Student: The target is an HTH LytTR-type domain-containing protein from Tetragenococcus osmophilus: MIMVNMEEILAIEASKGVTKIYTKTKTYQTQTSLTYWQQKLDKQMFMRVHRSFVVKIDEIQEIQPWFNHTYRLTLTGDLKIPVSRSYLKSFREKVGI

The starting minibinder is: EEMPTIRVKRVVIDGEIYFIAYSIDPDGWVRVSFNKRQRERAEEILRELRRAFGPDARFKIIR

Modelled complex:
Amino acid sequence: MIMVNMEEILAIEASKGVTKIYTKTKTYQTQTSLTYWQQKLDKQMFMRVHRSFVVKIDEIQEIQPWFNHTYRLTLTGDLKIPVSRSYLKSFREKVGI
Amino acid sequence: EEMPTIRVKRVVIDGEIYFIAYSIDPDGWVRVSFNKRQRERAEEILRELRRAFGPDARFKIIR
Repeated sequence: MIMVNMEEILAIEASKGVTKIYTKTKTYQTQTSLTYWQQKLDKQMFMRVHRSFVVKIDEIQEIQPWFNHTYRLTLTGDLKIPVSRSYLKSFREKVGI
Repeated sequence: EEMPTIRVKRVVIDGEIYFIAYSIDPDGWVRVSFNKRQRERAEEILRELRRAFGPDARFKIIR
């Protein structure tokens, strides 16, 4: 069992049967689902932006226009995460864009 | 024509968390975009942003 400090989490990615937890120091892998993490994490600070990604909103450093009228986010540590079309409305409303 | 980087600032007012998108234009103005919820609290949000950016910060609200 790996104990992860929630304040260090940048983003969580679901990828082919594993879930990657990106933190400021290292990346952890776990078998728990993206949905589990979405429900466990503080909904005021974390948000799902893609079927495969949950991000900590405070760690977003840049929002760039991207293909098909979507966005690409750059987080702390130069981590690049897409905002997919299904999540655009909620994302825009959350950050006011 | 180059668009400034859009960034996010967290603001807390009465226990409510707001995430504010902003950029800094070439003239040094902090350009801020508000949704409906944020516009209802705009004066309070700008006050908190001024505390974070300093008393000389200049703000434009771009909708």

Where do they meet?

Tutor: The site includes the target's strand from Gln61 to Pro65, nearby Gln44, Met45, Ile57, Asp58 and Ile60, and its tail from Arg92 to Ile97. The binder's first strand pairs with the target backbone at Ile63, while its second pairs at Val95. All structures and binding effects here are a prediction model's presumably reasonable guesses, not measurements.

Student: What does S33P do in the binder's third strand?

Tutor: It is expected to enhance affinity. Ser33 hydrogen-bonds to the backbone of target Gly96, whereas proline rests against target Ile97, and binder Ala21 gains packing with target Val95. Nonpolar contact seems to outweigh the lost bond. This mutant becomes the running best.

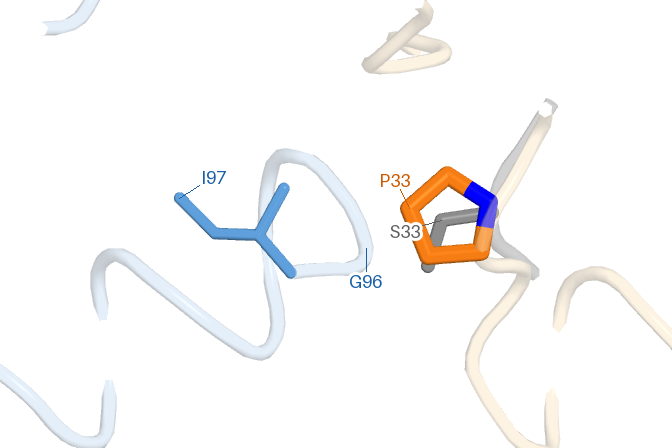
S33P near target Gly96 and Ile97, with the old side chain gray, the new one orange and target residues blue. Here and below, any dashes link polar atoms that lie close in one sampled model; some don't hold up in repeat predictions, and the text doesn't count them.

Student: And N35E, in the loop just beyond?

Tutor: That is a far poorer predicted binder. Asn35 hydrogen-bonds to the backbone of target Glu93 and lies against Gly96. Glutamate is longer and cannot donate that bond, which may explain why no reliable complex emerges.

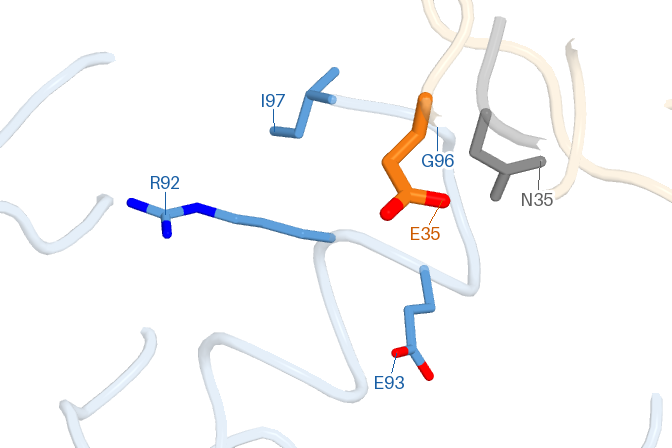
N35E beside target Arg92, Glu93, Gly96 and Ile97.

Student: How about V8I with N35Y?

Tutor: The pair is predicted to diminish binding sharply, leaving the binder's placement uncertain. Val8, in the first strand, touches target Ile63, and isoleucine enlarges it only modestly. Replacing Asn35's small amide with a ring looks more disruptive, but the effects aren't separated.

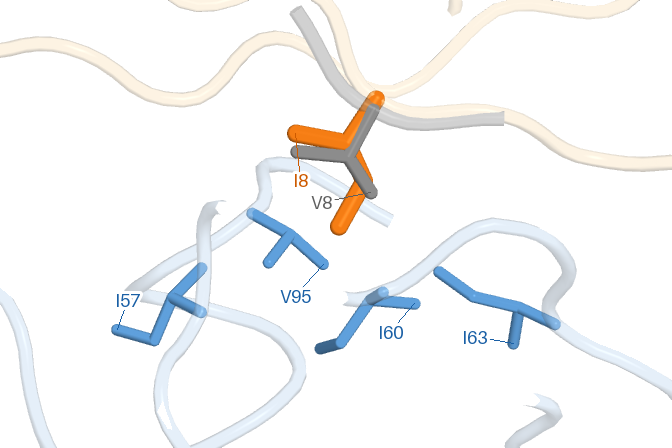
V8I among target Ile57, Ile60, Ile63 and Val95.

Student: What about I17V and A21Y in the second strand?

Tutor: They are expected to reduce affinity greatly. Binder Ile17 contacts target Gln44, while Ala21 pairs with the backbone of target Val95 and nestles against Val95 and Ile97. Tyrosine might crowd that junction, or valine might fall short; there is no dependable pose to judge from.

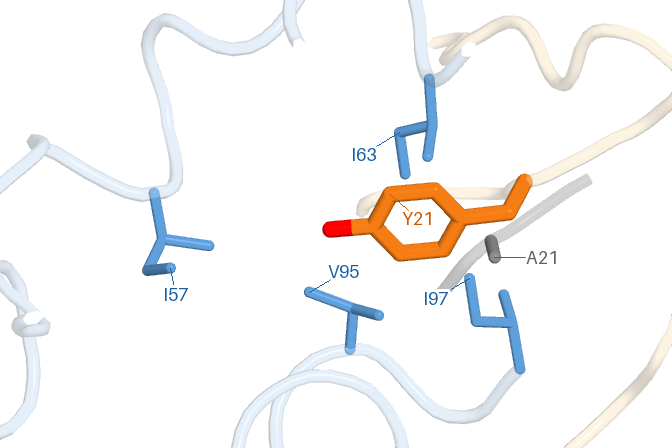
A21Y near target Ile57, Ile63, Val95 and Ile97.

Student: What happens with R10A?

Tutor: Predicted binding diminishes steeply. Arg10, in the binder's first strand, lies against target Met45 and forms a salt bridge with Asp58. Alanine has neither the reach nor the charge, plausibly why the binder finds no clear position.

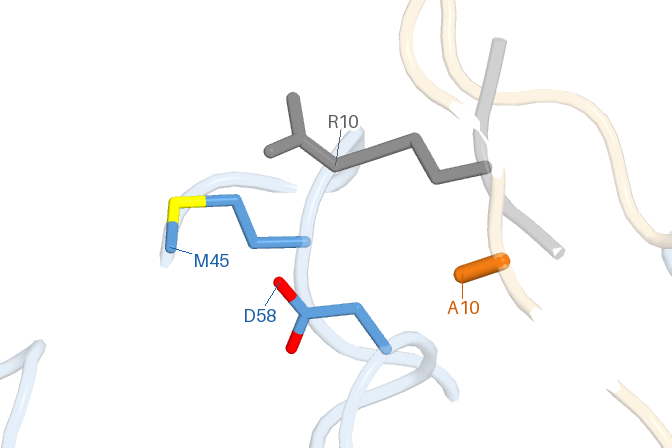
R10A opposite target Met45 and Asp58.

Student: Suppose the binder takes F19H and R63W?

Tutor: It becomes a much poorer predicted binder, without a trustworthy pose. Phe19, in the second strand, sits among target Met45, Ile57, Asp58, Lys94 and Val95. The binder's terminal Arg63 hydrogen-bonds to the backbone of target Gly96 and Ile97. Histidine is less hydrophobic and tryptophan lacks arginine's charged tip, so either could matter.

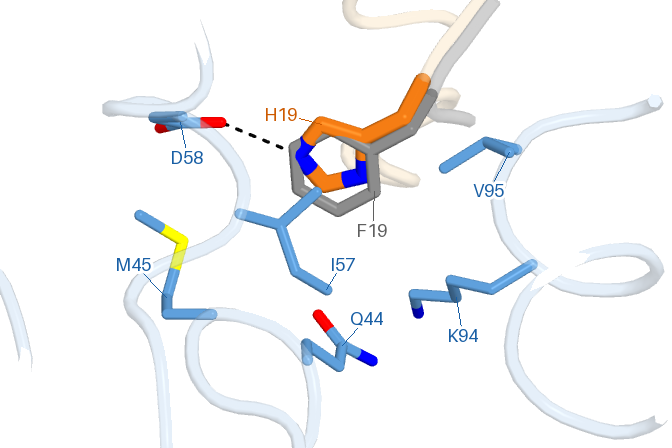
F19H among target Gln44, Met45, Ile57, Asp58, Lys94 and Val95.

Student: And R63W alongside G15E?

Tutor: This is also expected to reduce affinity severely, with placement unresolved. Binder Gly15 has no consistent target contact, though its loop may need glycine's flexibility. Losing Arg63's bonds to the target's tail is a shared suspect, but R63W isn't isolated.

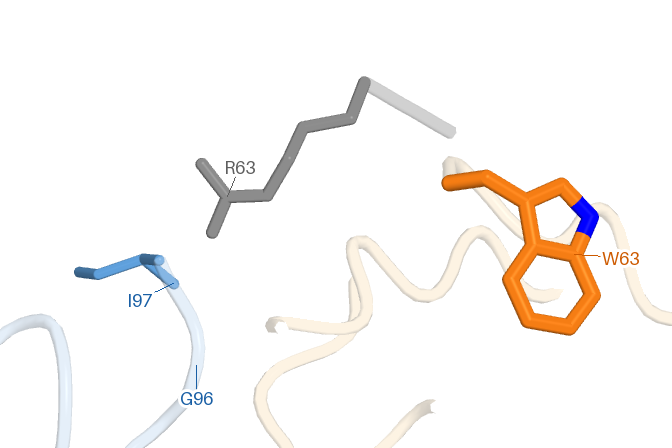
R63W, overlaid on the earlier design's pose, near target Gly96 and Ile97.

Student: What does N35S give?

Tutor: A far poorer predicted binder, with no convincing arrangement. Serine can donate a hydrogen bond but may be too short to reach the backbone of target Glu93. With glutamate also disfavored, the position seems to need both asparagine's length and its donor group.

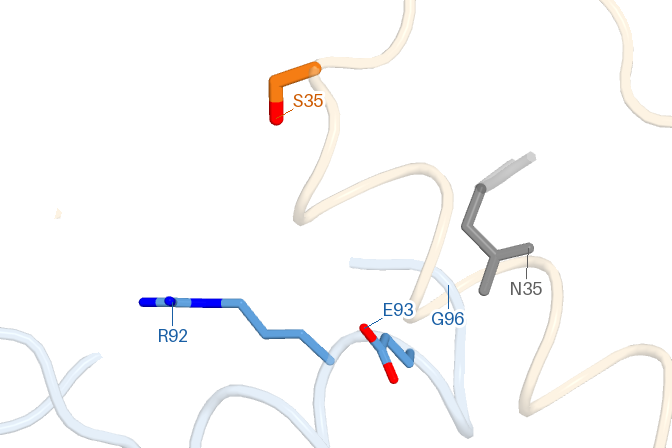
N35S, overlaid on the earlier design's pose, near target Arg92, Glu93 and Gly96.

Student: How do F19Q and A21F fare together?

Tutor: They are predicted to diminish binding greatly. Gln19 hydrogen-bonds to the backbone of target Ile57 and touches Asp58, but gives up Met45, Lys94 and Val95. Phe21 meets target Ile63, Val95 and Ile97, yet loses the backbone pairing.

The binder shifts, gaining contacts from its Met3, Ile6 and Arg7 to target Tyr71, Ile97 and Glu62, respectively. Meanwhile its Val8 leaves target Ile63 and its Arg10 leaves target Asp58. The gains apparently cannot replace the original fit.

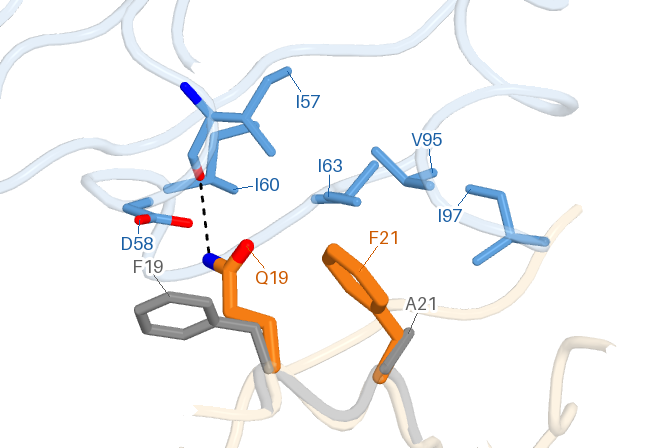
F19Q and A21F, with the old binder overlaid on the new pose, near target Ile57, Asp58, Ile63, Val95 and Ile97.

Student: And F19H alone?

Tutor: It is expected to reduce affinity. His19 keeps target Ile57 and hydrogen-bonds to Asp58, but loses Met45, Lys94 and Val95. A polar bond seems a poor exchange for broad packing. The drop is milder than with R63W included, suggesting that change has its own cost.

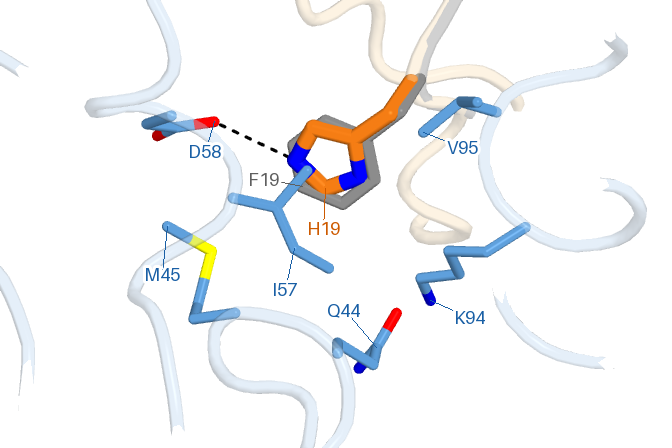
F19H with target Gln44, Met45, Ile57, Asp58, Lys94 and Val95.

Student: What about Q38K in the binder's helix?

Tutor: That mutant is a much poorer predicted binder and has no well-defined pose. Gln38 only grazes target Lys94, Val95 and Gly96. Repulsion from Lys94 is conceivable, but such faint contacts don't explain the size of the effect.

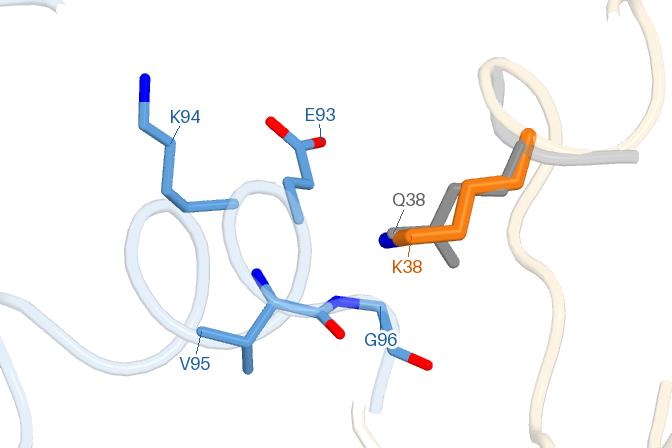
Q38K near target Glu93, Lys94, Val95 and Gly96.

Student: How does R10W compare?

Tutor: It is predicted to diminish binding drastically, with docking uncertain. Tryptophan offers bulk for target Met45 but no salt bridge to Asp58. Since small and large neutral replacements both suffer, arginine's charge or flexible reach probably matters in this design.

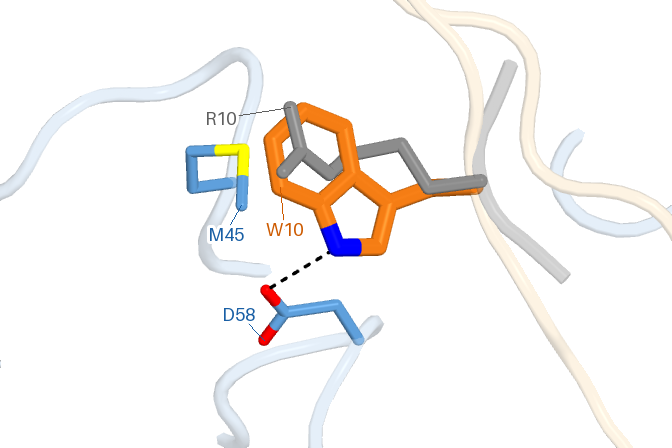
R10W opposite target Met45 and Asp58.

Student: And F19W?

Tutor: This one is predicted to boost binding. Trp19 retains phenylalanine's contacts with target Met45, Ile57, Asp58, Lys94 and Val95, and adds a hydrogen bond to the backbone of Gln44. Binder Arg10 stops packing against target Asp58. Unlike histidine, the indole seems to add a polar bond without sacrificing hydrophobic coverage. It joins S33P in the running best.

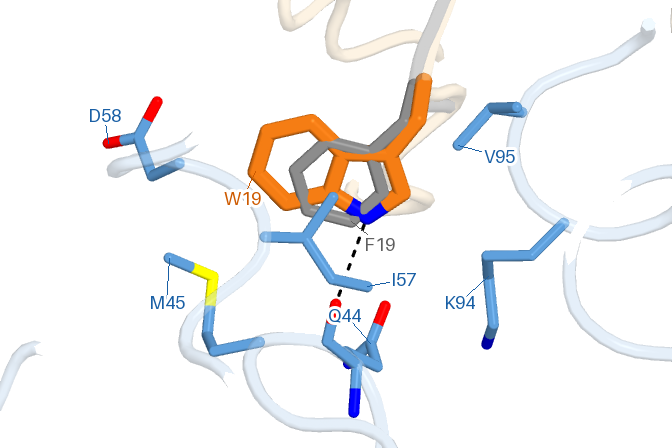
F19W among target Gln44, Met45, Ile57, Asp58, Lys94 and Val95.

Student: What comes of I6R with F34M?

Tutor: A better predicted binder, so both carry forward. In the first strand, Arg6 keeps the backbone bond to target Ile63, but packs against Ile97 instead of Ile63, perhaps using its long hydrocarbon stem. Binder Ala21 loses touch with target Ile97. Loop residue Met34, like Phe34, merely brushes target Gly96. Neither change can be credited alone.

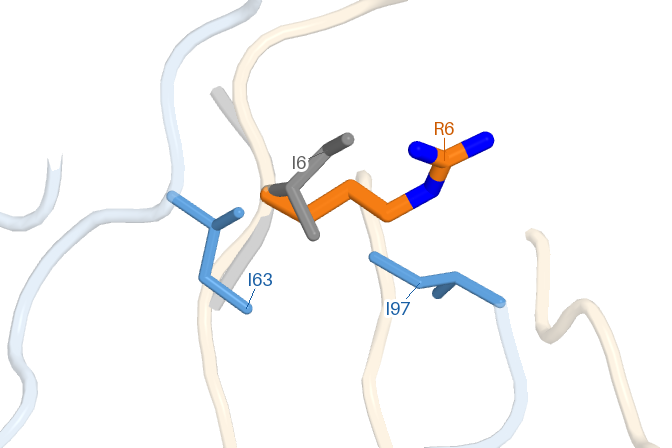
I6R beside target Ile63 and Ile97.

Student: How about M3F and N35D?

Tutor: Together they are expected to reduce affinity substantially. Near the binder's start, Phe3 keeps methionine's contact with target Pro65 and adds Tyr71, but the binder sits differently, and Asp35 loses target Glu93 and Gly96. Aspartate matches asparagine's size without its donor group, fitting the earlier pattern, though Phe3 may contribute.

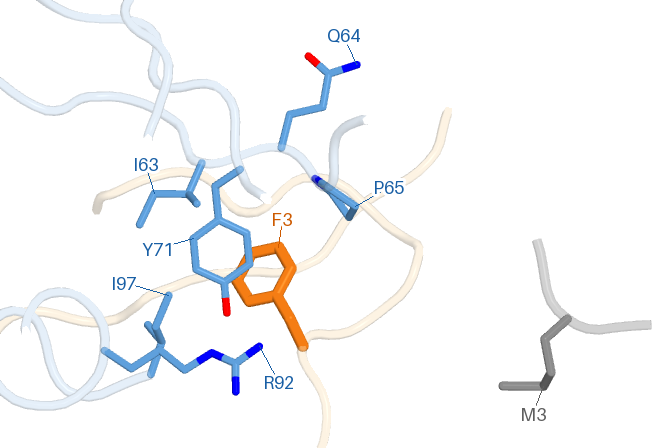
M3F, with the old binder overlaid on the new pose, near target Gln64, Pro65 and Tyr71.

Student: What do V8L and W29R do?

Tutor: They are predicted to boost binding, and both enter the running best. Where Val8 touches only target Ile63, Leu8 also reaches Ile60 and Val95. Binder position 29, in the third strand, makes no lasting target contact either way. Fuller hydrophobic packing is the likelier explanation, although V8L isn't tested alone.

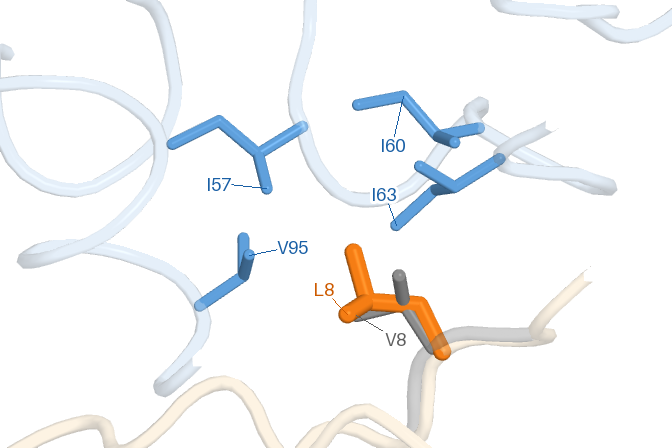
V8L among target Ile57, Ile60, Ile63 and Val95.

Student: And R6I with L8R?

Tutor: That is a far poorer predicted binder, lacking any credible pose. Restoring Ile6 removes the arginine that lies against target Ile97, while Arg8 would push charge among target Ile60, Ile63 and Val95. Earlier designs accommodate Ile6, so buried charge is the stronger suspect.

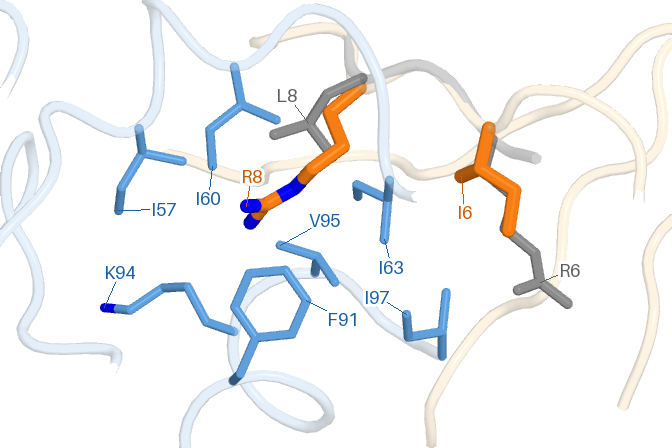
L8R and R6I, overlaid on the earlier design's pose, near target Ile60, Ile63, Val95 and Ile97.

Student: What about R51K and F53L in the binder's helix?

Tutor: Predicted affinity is about the same. Neither position engages the target before or after. Elsewhere, binder Arg7 loses its salt bridge to target Glu62, apparently at little cost. The running best stands.

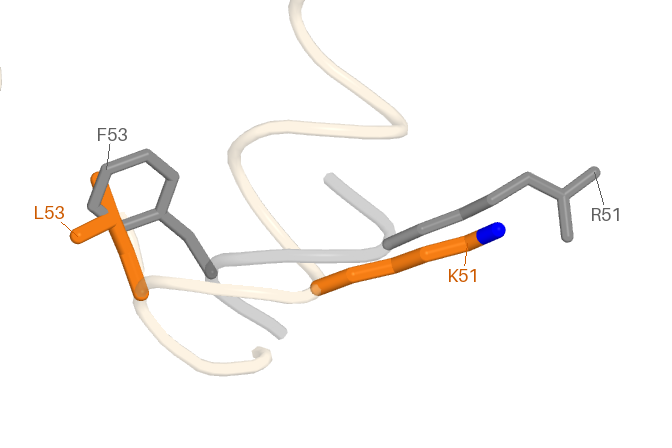
R51K and F53L, with no target residue close enough to draw.

Student: And E40R?

Tutor: It is expected to leave affinity essentially unchanged, and isn't kept. Neither Glu40 nor Arg40 holds a contact with the target, which probably lets the binder's helix tolerate this charge reversal.

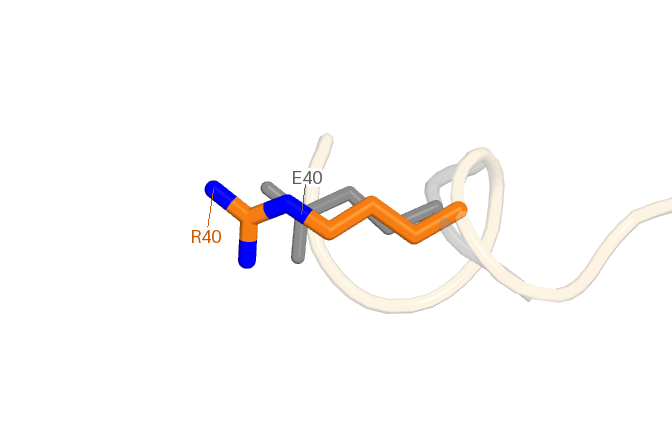
E40R, with no target residue near enough to show.

Student: Which design is best overall?

Tutor: The one carrying I6R, V8L, F19W, W29R, S33P and F34M, a far better predicted binder than the start, with a confidently modelled interface: EEMPTRRLKRVVIDGEIYWIAYSIDPDGRVRVPMNKRQRERAEEILRELRRAFGPDARFKIIR

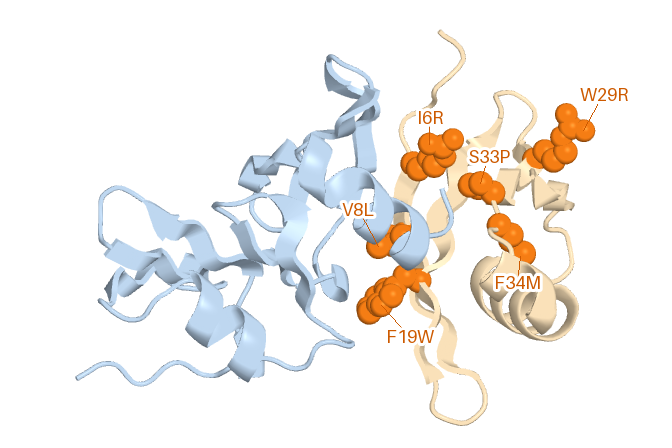
The whole final complex, with the target pale blue, the binder pale orange and side chains that differ from the start as orange spheres.

Student: So what does this target want from a binder?

Tutor: The predictions favor backbone pairing from binder positions 6 and 21 to target Ile63 and Val95, with hydrophobic packing around it. That means leucine at 8 for target Ile60, Ile63 and Val95, and a large aromatic at 19, preferably tryptophan, which also bonds to the backbone of target Gln44. Pro33 and Arg6 cover target Ile97, while Asn35 suits the backbone of target Glu93. Binder Met3, Thr5, Arg7 and Ile17 supply the edges.

They also favor keeping the binder's Arg10, Gln38 and probably Arg63, although none is among the final design's steady contacts. They disfavor replacing Asn35 or putting a smaller polar residue at 19 and, on evidence from paired changes only, charge at 8 or bulky rings at 21.